# Mutations in a nanobody directed at a gastropod PDZ domain-containing protein

The nanobody (VHH) covers a surface of strands and adjoining loops on a PDZ domain-containing protein from Gastropoda. This surface mixes hydrophobic and aromatic side chains with exposed backbone and scattered charges. All structures and binding changes described here come from computation, and none has been measured.

Target sequence: MADDIVSVTMRRKNTATPWGFNMQGGIDLGCCVYIQKVNPRGIAYKSGVRPGDAILQIGNTPAQYLSHQSAKMEIIRSGNDLDLIVQR

Starting nanobody: QVQLVESGGGLVRTGGSLRLSCAASGSDSSIVFVKWYRQAPGLQREWIATIWSDTLKLYASSVEGRFTGSRENEETVYLYLNNLEPEDTAVYYCEVFIRSTEENYWGQGTQVTVSS

Modelled complex:
């Protein structure tokens, strides 16, 4: 029941290296964007991302009311330096 | 092995209230969030609310201000329907995301009927 706000910092050397998470949702789908699945061997998991994390911020952009596509574009725009604030 | 049940529907007059329940059972069935939908006869299913926690909730404009979601515990979420109108008559469904399975589940629905 208690909300848990978590900051995650992710870095990679090459945009070809996947972050290792699936994102779902978006305000257009009746949900804030969230983390559905996380590869346990990938960067996102090692950086602290977990399934069920609601994405509140991508980089410097508030994400709570982004559409699915807009959130995807913000993640792509982050390149090799992806910072998330999530609610767990 | 996860089972999801909606309940709390019924017949009420215009202006009345109901409390719907979305409950998961089975081992390790903690709900991450609940999405509520409704489907009136002859219409497409409509999203109406998403409840993560007491501080993270979303509502469709058609119900905002009248419907309120509340998490009871890890396995149960309520949707309070207030100031009901005949247009709210529908079968109400919940869809849940379960942390342990990382999958979504639907219930069978609960009927809400609002008479004038």
């Amino acid at each position: 029941m208690a909300d848990d706000i978590v900051s995650v910092t992710m870095r990679r050397k090459n945009t070809a290296t996947p972050w290792g998470f699936n994102m779902q949702g978006g305000i257009d789908l009746g949900c804030c964007v969230y983390i559905q699945k996380v590869n346990p061997r990938g960067i996102a998991y090692k950086s602290g991302v977990r399934p069920g994390d609601a994405i509140l911020q991508i980089g410097n952009t508030p994400a709570q009311y982004l559409s699915h596509q807009s959130a995807k574009m913000e993640i792509i725009r982050s390149g090799n330096d992806l910072d998330l604030i999530v609610q767990r | 092995q996860v089972q999801l049940v909606e309940s709390g529907g019924g017949l009420v007059r215009t202006g009345g209230s109901l409390r719907l329940s979305c409950a998961a059972s089975g081992s390790d069935s903690s709900i991450v969030f609940v999405k509520w939908y409704r489907q009136a006869p002859g219409l497409q299913r409509e999203w109406i609310a998403t409840i993560w926690s007491d501080t993270l909730k979303l509502y469709a404009s058609s119900v905002e201000g009248r419907f309120t979601g509340s998490r009871e515990n890890e396995e149960t979420v309520y949707l309070y329907l207030n100031n009901l109108e005949p247009e709210d008559t529908a079968v109400y469904y919940c869809e849940v995301f379960i942390r342990s399975t990382e999958e979504n589940y639907w219930g069978q629905g609960t009927q809400v009927t609002v008479s004038s």

Numbering runs sequentially along each chain, not by an antibody scheme. Residues belong to the nanobody unless identified as the target's.

## 1. p.Ser30Arg/p.Arg99Gly

The p.Ser30Arg/p.Arg99Gly design is predicted to bind about as well as its parent, the starting nanobody, which is retained. Neither residue at CDR1 position 30 engages the target steadily. In CDR3, Gly99 only grazes target Pro51, whose backbone accepts a hydrogen bond from Arg99 in the parent, and the Glu102 backbone loses its hydrogen bond to target Lys37. These losses carry no evident net cost.

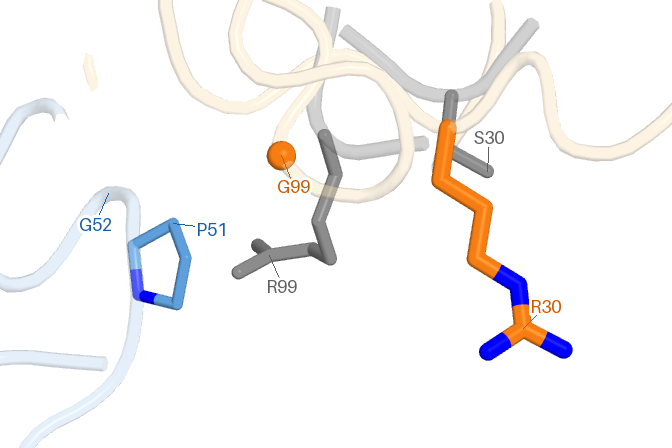
The p.Ser30Arg/p.Arg99Gly mutations, with old side chains in gray, new ones in orange, and target Pro51 and Gly52 in blue. Throughout, dashed lines are the polar contacts of just the one model drawn; the text follows the consensus of the predictions, so the two can differ.

## 2. p.Thr50Ile

The calculation strongly disfavors p.Thr50Ile, and it is dropped. Thr50 in CDR2 hydrogen-bonds to the backbone of target Gly30, whereas the mutant cannot be placed reliably. Isoleucine lacks the hydroxyl and adds bulk, either of which could unsettle a close approach to this loop.

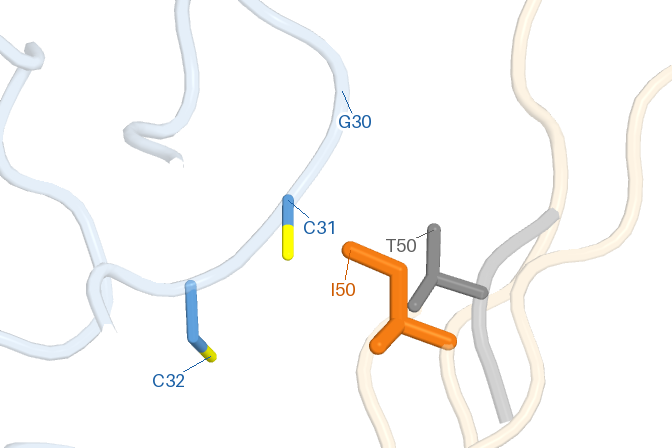
The p.Thr50Ile site with target Gly30, Cys31 and Cys32.

## 3. p.Val32Tyr/p.Lys35Arg/p.Phe97Tyr

With p.Val32Tyr/p.Lys35Arg/p.Phe97Tyr, predicted binding is essentially unchanged, so the parent stays. Tyr32 still rests on target Gly52, while Arg35 keeps the hydrogen bond to the backbone of target Leu29 and also reaches target Cys31. Tyr97 preserves the ring's packing and adds hydrogen bonds to the backbone of target Gln36 and Gly52. These gains may be offset elsewhere: Arg99 approaches the like-charged target Arg88, and Phe33, Trp52 and Leu58 lose some packing.

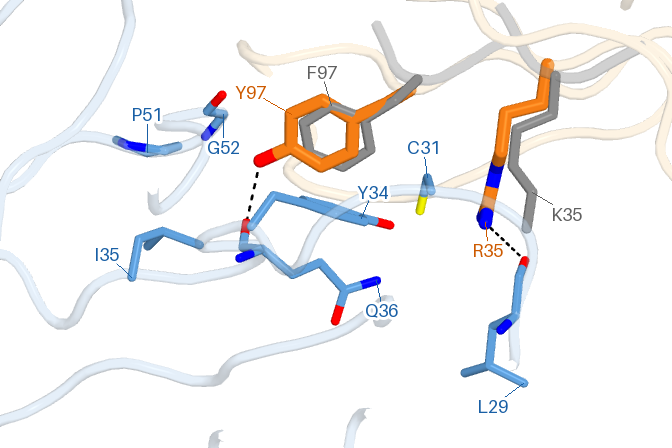
The p.Lys35Arg/p.Phe97Tyr mutations with target Leu29, Cys31, Tyr34, Gln36 and Gly52.

## 4. p.Leu58Tyr

The modelled interface improves with p.Leu58Tyr, and this design becomes the parent. Leu58 in CDR2 lies against target Ile27, Cys31 and Tyr65. Tyrosine keeps these contacts and extends to target Cys32 and Gln64, hydrogen-bonding to their backbone. A ring with a polar tip appears well matched to this hydrophobic patch edged by backbone, even though Trp47 gives up its hydrogen bond to target Gly30.

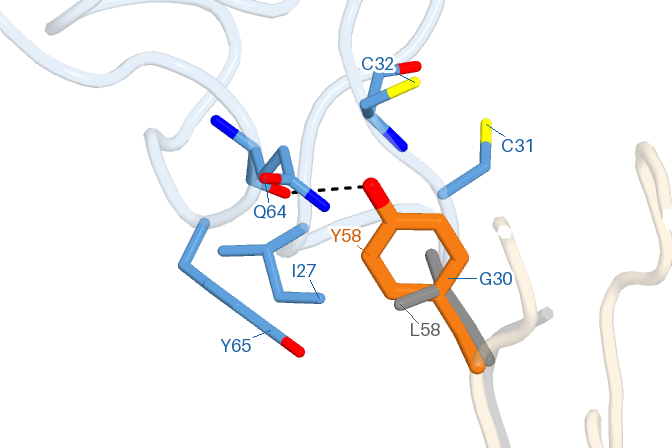
The p.Leu58Tyr site with target Ile27, Cys31, Cys32, Gln64 and Tyr65.

## 5. p.Val32Leu/p.Thr55Gly/p.Glu102Gly

The p.Val32Leu/p.Thr55Gly/p.Glu102Gly design is predicted to bind much worse and is set aside. In the parent, Val32 touches target Gly52, Thr55 hydrogen-bonds to target Asp3, and Glu102 forms a salt bridge with target Lys37 while resting on target Pro51. The mutant has no dependable binding mode. The glycines remove polar contacts and may loosen their loops, but their effects cannot be separated from that of Leu32.

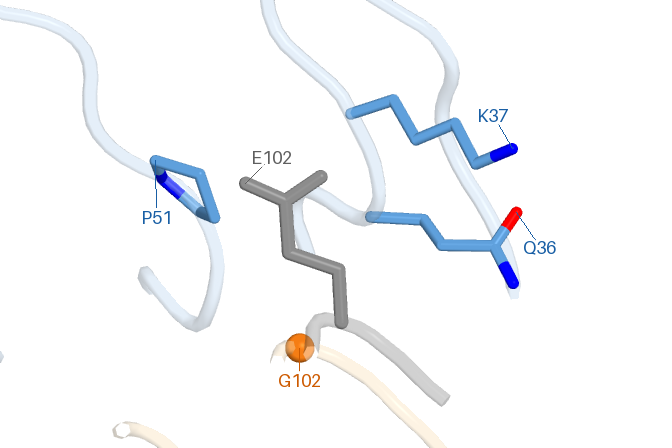
The p.Glu102Gly site with target Gln36, Lys37 and Pro51.

## 6. p.Lys35Asp/p.Phe97Leu/p.Glu102Thr

Together, p.Lys35Asp/p.Phe97Leu/p.Glu102Thr are expected to hurt severely, and the parent is kept. The mutant's position on the target is uncertain, and each mutation could contribute. Aspartate cannot replace Lys35 as a hydrogen-bond donor to the backbone of target Leu29, leucine lacks the flat ring that meets target Tyr34 and Gln36, and threonine has no charge to pair with target Lys37.

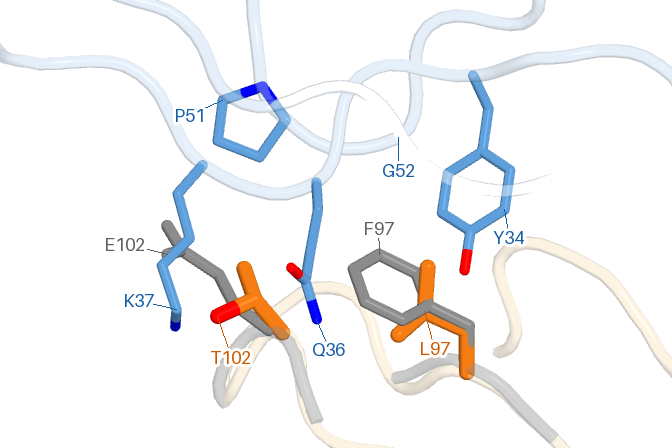
The p.Phe97Leu/p.Glu102Thr mutations, overlaid on the parent's pose, with target Tyr34, Gln36, Lys37 and Pro51.

## 7. p.Ser30Arg

On its own, p.Ser30Arg makes no appreciable difference to predicted binding and is not adopted. Neither serine nor arginine holds a contact with the target, so the added charge has no steady partner there.

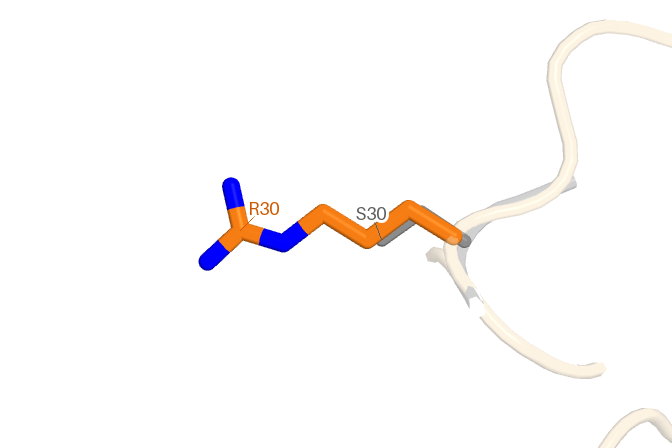
The p.Ser30Arg site, with no target residue near enough to draw.

## 8. p.Val34Ala

The calculation is indifferent to p.Val34Ala, leaving the parent in place. Although its CDR1 neighbors Phe33 and Lys35 meet the target, position 34 makes no persistent contact as either valine or alanine.

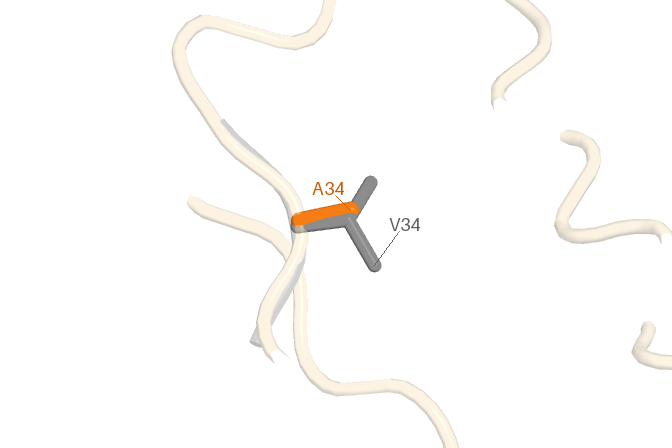
The p.Val34Ala site, with no target residue within drawing range.

## 9. p.Asp28Ile/p.Val32Ala

The CDR1 pair p.Asp28Ile/p.Val32Ala is favored by the calculation, and both mutations are carried forward. Position 28 has no stable target contact before or after, and Ala32 sits against target Gly52 as valine does. Phe97 gains packing against target Pro51. A subtle adjustment of CDR1 is possible, but the contacts explain little of the gain, and neither mutation can be credited alone.

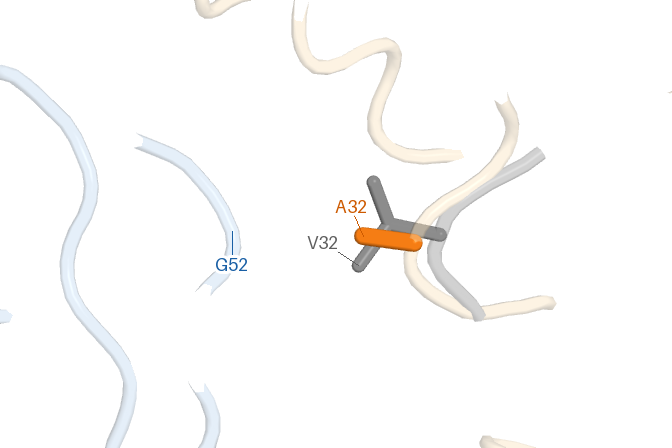
The p.Val32Ala site with target Gly52.

## 10. p.Ser30Arg/p.Arg99Gly/p.Ser100Ala

The p.Ser30Arg/p.Arg99Gly/p.Ser100Ala design is predicted to bind better and replaces the parent. Arg30 now forms a salt bridge with target Asp3, where serine makes no lasting contact, and framework Glu74 meets target Met1. Gly99 gives up the arginine's hydrogen bonds to the backbone of target Pro51 and Gly52, merely brushing those residues. Position 100 remains without a steady contact.

Two of these mutations are neutral as a pair in design 1. The difference may lie in Ala100 or in the mutations acquired since, which could help Arg30 reach its partner.

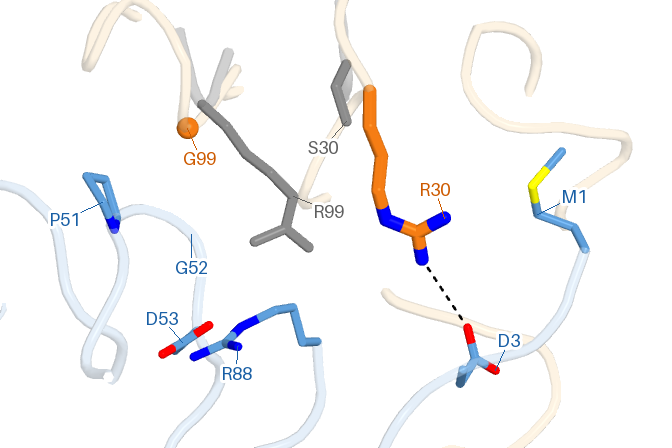
The p.Ser30Arg/p.Arg99Gly mutations with target Met1, Asp3, Pro51 and Gly52.

## 11. p.Trp52Met/p.Ser53Arg/p.Phe97Thr

With p.Trp52Met/p.Ser53Arg/p.Phe97Thr, the modelled interface deteriorates sharply, and the design is discarded. Met52 remains on target Cys32 and Tyr34 but trades target Ala54 for Cys31. Arg53 exchanges the serine's hydrogen bonds to target Asp3 and Gln87 for bonds to the backbone of target Gly52 and Gln87. Thr97 loses the phenylalanine's packing altogether. The nanobody shifts and the Arg30 salt bridge breaks. Removing aromatic rings from around target Tyr34 is a plausible cause, as is the bulk of Arg53.

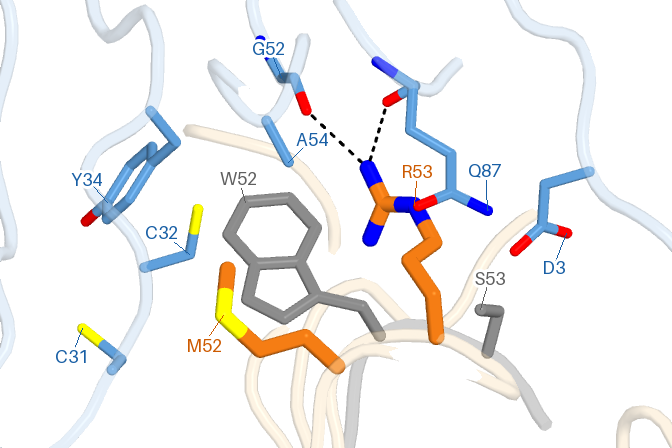
The p.Trp52Met/p.Ser53Arg mutations with target Asp3, Cys32, Tyr34, Ala54 and Gln87.

## 12. p.Arg30Ile/p.Thr50Ser/p.Leu56Val

Much worse binding is predicted for p.Arg30Ile/p.Thr50Ser/p.Leu56Val, so the parent stands. No trustworthy arrangement of the complex emerges. Ile30 cannot form the salt bridge to target Asp3, and valine may fall short of target Leu56, Gln64 and Gln87, which the nanobody's Leu56 covers. Ser50 retains a hydroxyl but lacks the methyl group that may support packing against target Cys31. Their separate contributions are unresolved.

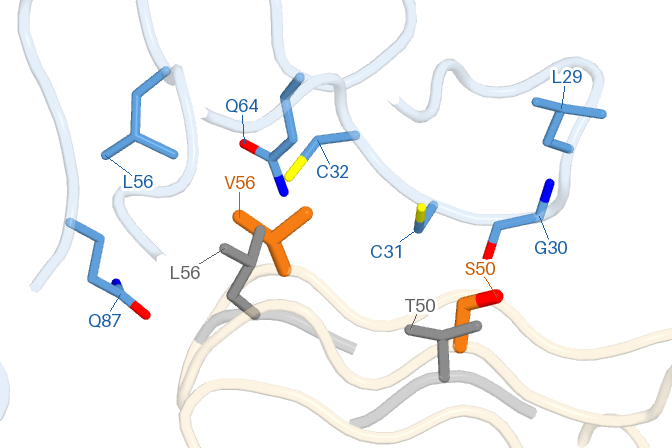
The p.Thr50Ser/p.Leu56Val mutations, overlaid on the parent's pose, with target Gly30, Cys31, Leu56, Gln64 and Gln87.

## 13. p.Ala32Glu/p.Tyr58Asp/p.Glu102Asn

The p.Ala32Glu/p.Tyr58Asp/p.Glu102Asn design is heavily disfavored by the calculation and goes no further. Its placement is too uncertain to assign contacts. Asp58 puts a short, charged group in place of the ring covering target Ile27, Cys31 and Tyr65, which is probably costly. Glu32 may also crowd target Gly52, and Asn102 may not reproduce the glutamate's hydrogen bond to the backbone of target Val38.

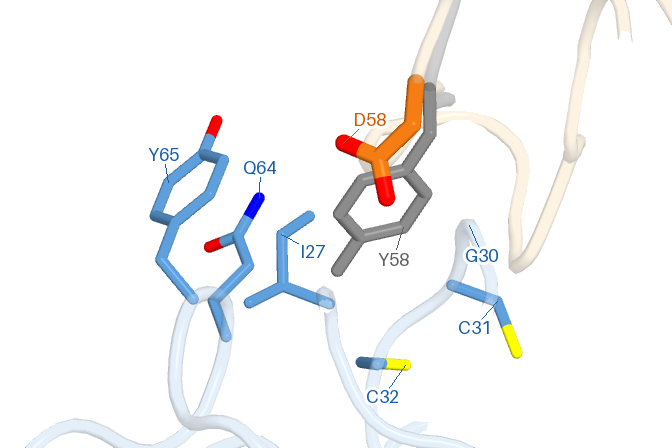
The p.Tyr58Asp mutation, overlaid on the parent's pose, with target Ile27, Cys31, Cys32, Gln64 and Tyr65.

## 14. p.Tyr58Leu/p.Gly99Arg

Restoring two starting residues through p.Tyr58Leu/p.Gly99Arg is expected to hurt greatly, and neither is kept. Leu58 loses the tyrosine's hydrogen bonds to the backbone of target Cys32 and Gln64. Arg99 bonds to the backbone of target Pro51 and forms a salt bridge with target Asp53, but lies near the positive target Arg88. The Arg30 salt bridge and the contact of Ala32 with target Gly52 both disappear. The arginine's new interactions apparently do not repay these costs.

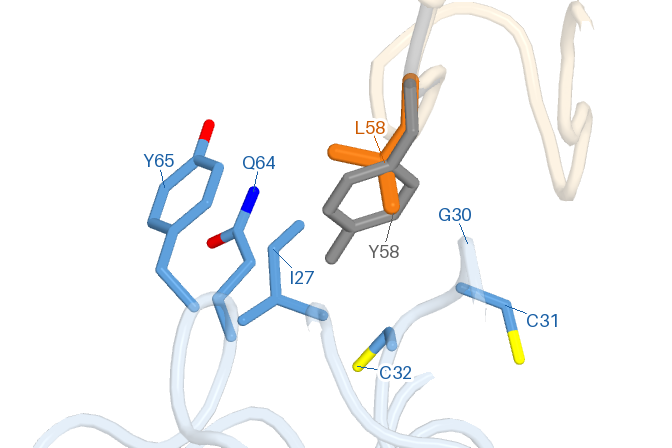
The p.Tyr58Leu site with target Ile27, Cys31, Cys32, Gln64 and Tyr65.

## 15. p.Gly99Leu

The p.Gly99Leu design is predicted to bind far worse, so glycine stays. Leucine, like glycine, only skims target Pro51 and Gly52. The losses occur elsewhere: Arg30 parts from target Asp3, Ala32 from target Gly52, and Lys35 from target Cys31. Together with design 14, this suggests that in this parent glycine's small size or backbone freedom lets CDR1 settle onto the target.

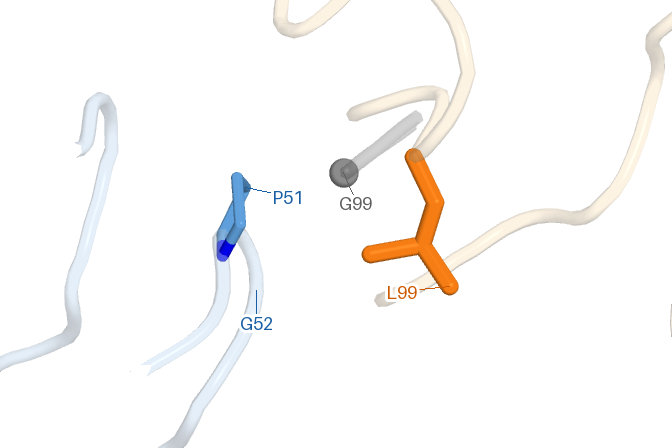
The p.Gly99Leu site with target Pro51 and Gly52.

## 16. p.Lys35Leu

The modelled interface deteriorates markedly with p.Lys35Leu, which is not retained. Lys35 hydrogen-bonds to the backbone of target Leu29 and lies against target Cys31, while the mutant finds no well-defined orientation. A long, positively charged donor seems to be needed, consistent with the tolerance of arginine in design 3 and the poor result of design 6, which contains aspartate.

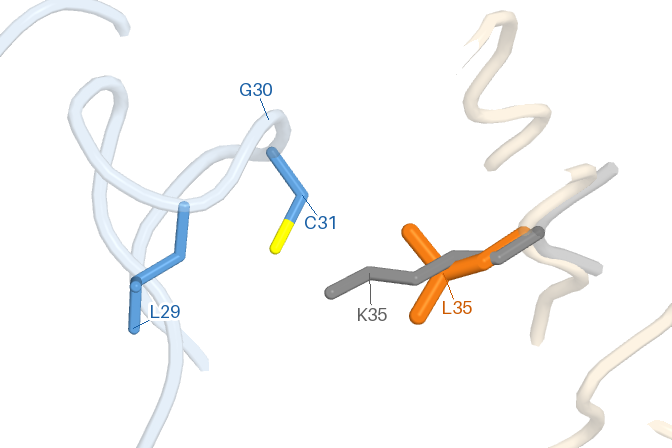
The p.Lys35Leu site with target Leu29, Gly30 and Cys31.

## The resulting nanobody and the target's preferences

Design 10 is the best overall. It carries p.Asp28Ile/p.Ser30Arg/p.Val32Ala/p.Leu58Tyr/p.Arg99Gly/p.Ser100Ala and is predicted to bind far better than the starting nanobody, with a confidently modelled interface.

Final nanobody: QVQLVESGGGLVRTGGSLRLSCAASGSISRIAFVKWYRQAPGLQREWIATIWSDTLKYYASSVEGRFTGSRENEETVYLYLNNLEPEDTAVYYCEVFIGATEENYWGQGTQVTVSS

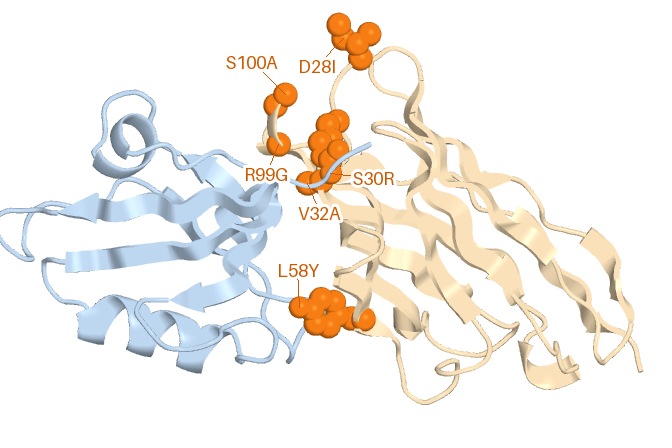
The whole final complex, with the target in pale blue, the nanobody in pale orange, and side chains that differ from the start as orange spheres.

The predictions favor a binder that hydrogen-bonds to the exposed backbone of the target loop from Leu29 to Cys32 while packing closely around it. Single mutations support a long, positive donor at position 35, a compact hydroxyl-bearing threonine at 50 and tyrosine at 58. In the final context they also support glycine at 99, which accompanies the salt bridge between Arg30 and target Asp3.

Combined mutations give less direct support for aromatic residues at 52 and 97 around target Tyr34, alanine at 32, serine at 53, leucine at 56, and glutamate at 102 near target Lys37. The calculations argue against replacing the donors at 35 or 50 with aliphatic side chains and against adding bulk at 99 in the final design. Designs that place aspartate at 35 or 58, or strip the aromatic rings from the interface, are also disfavored.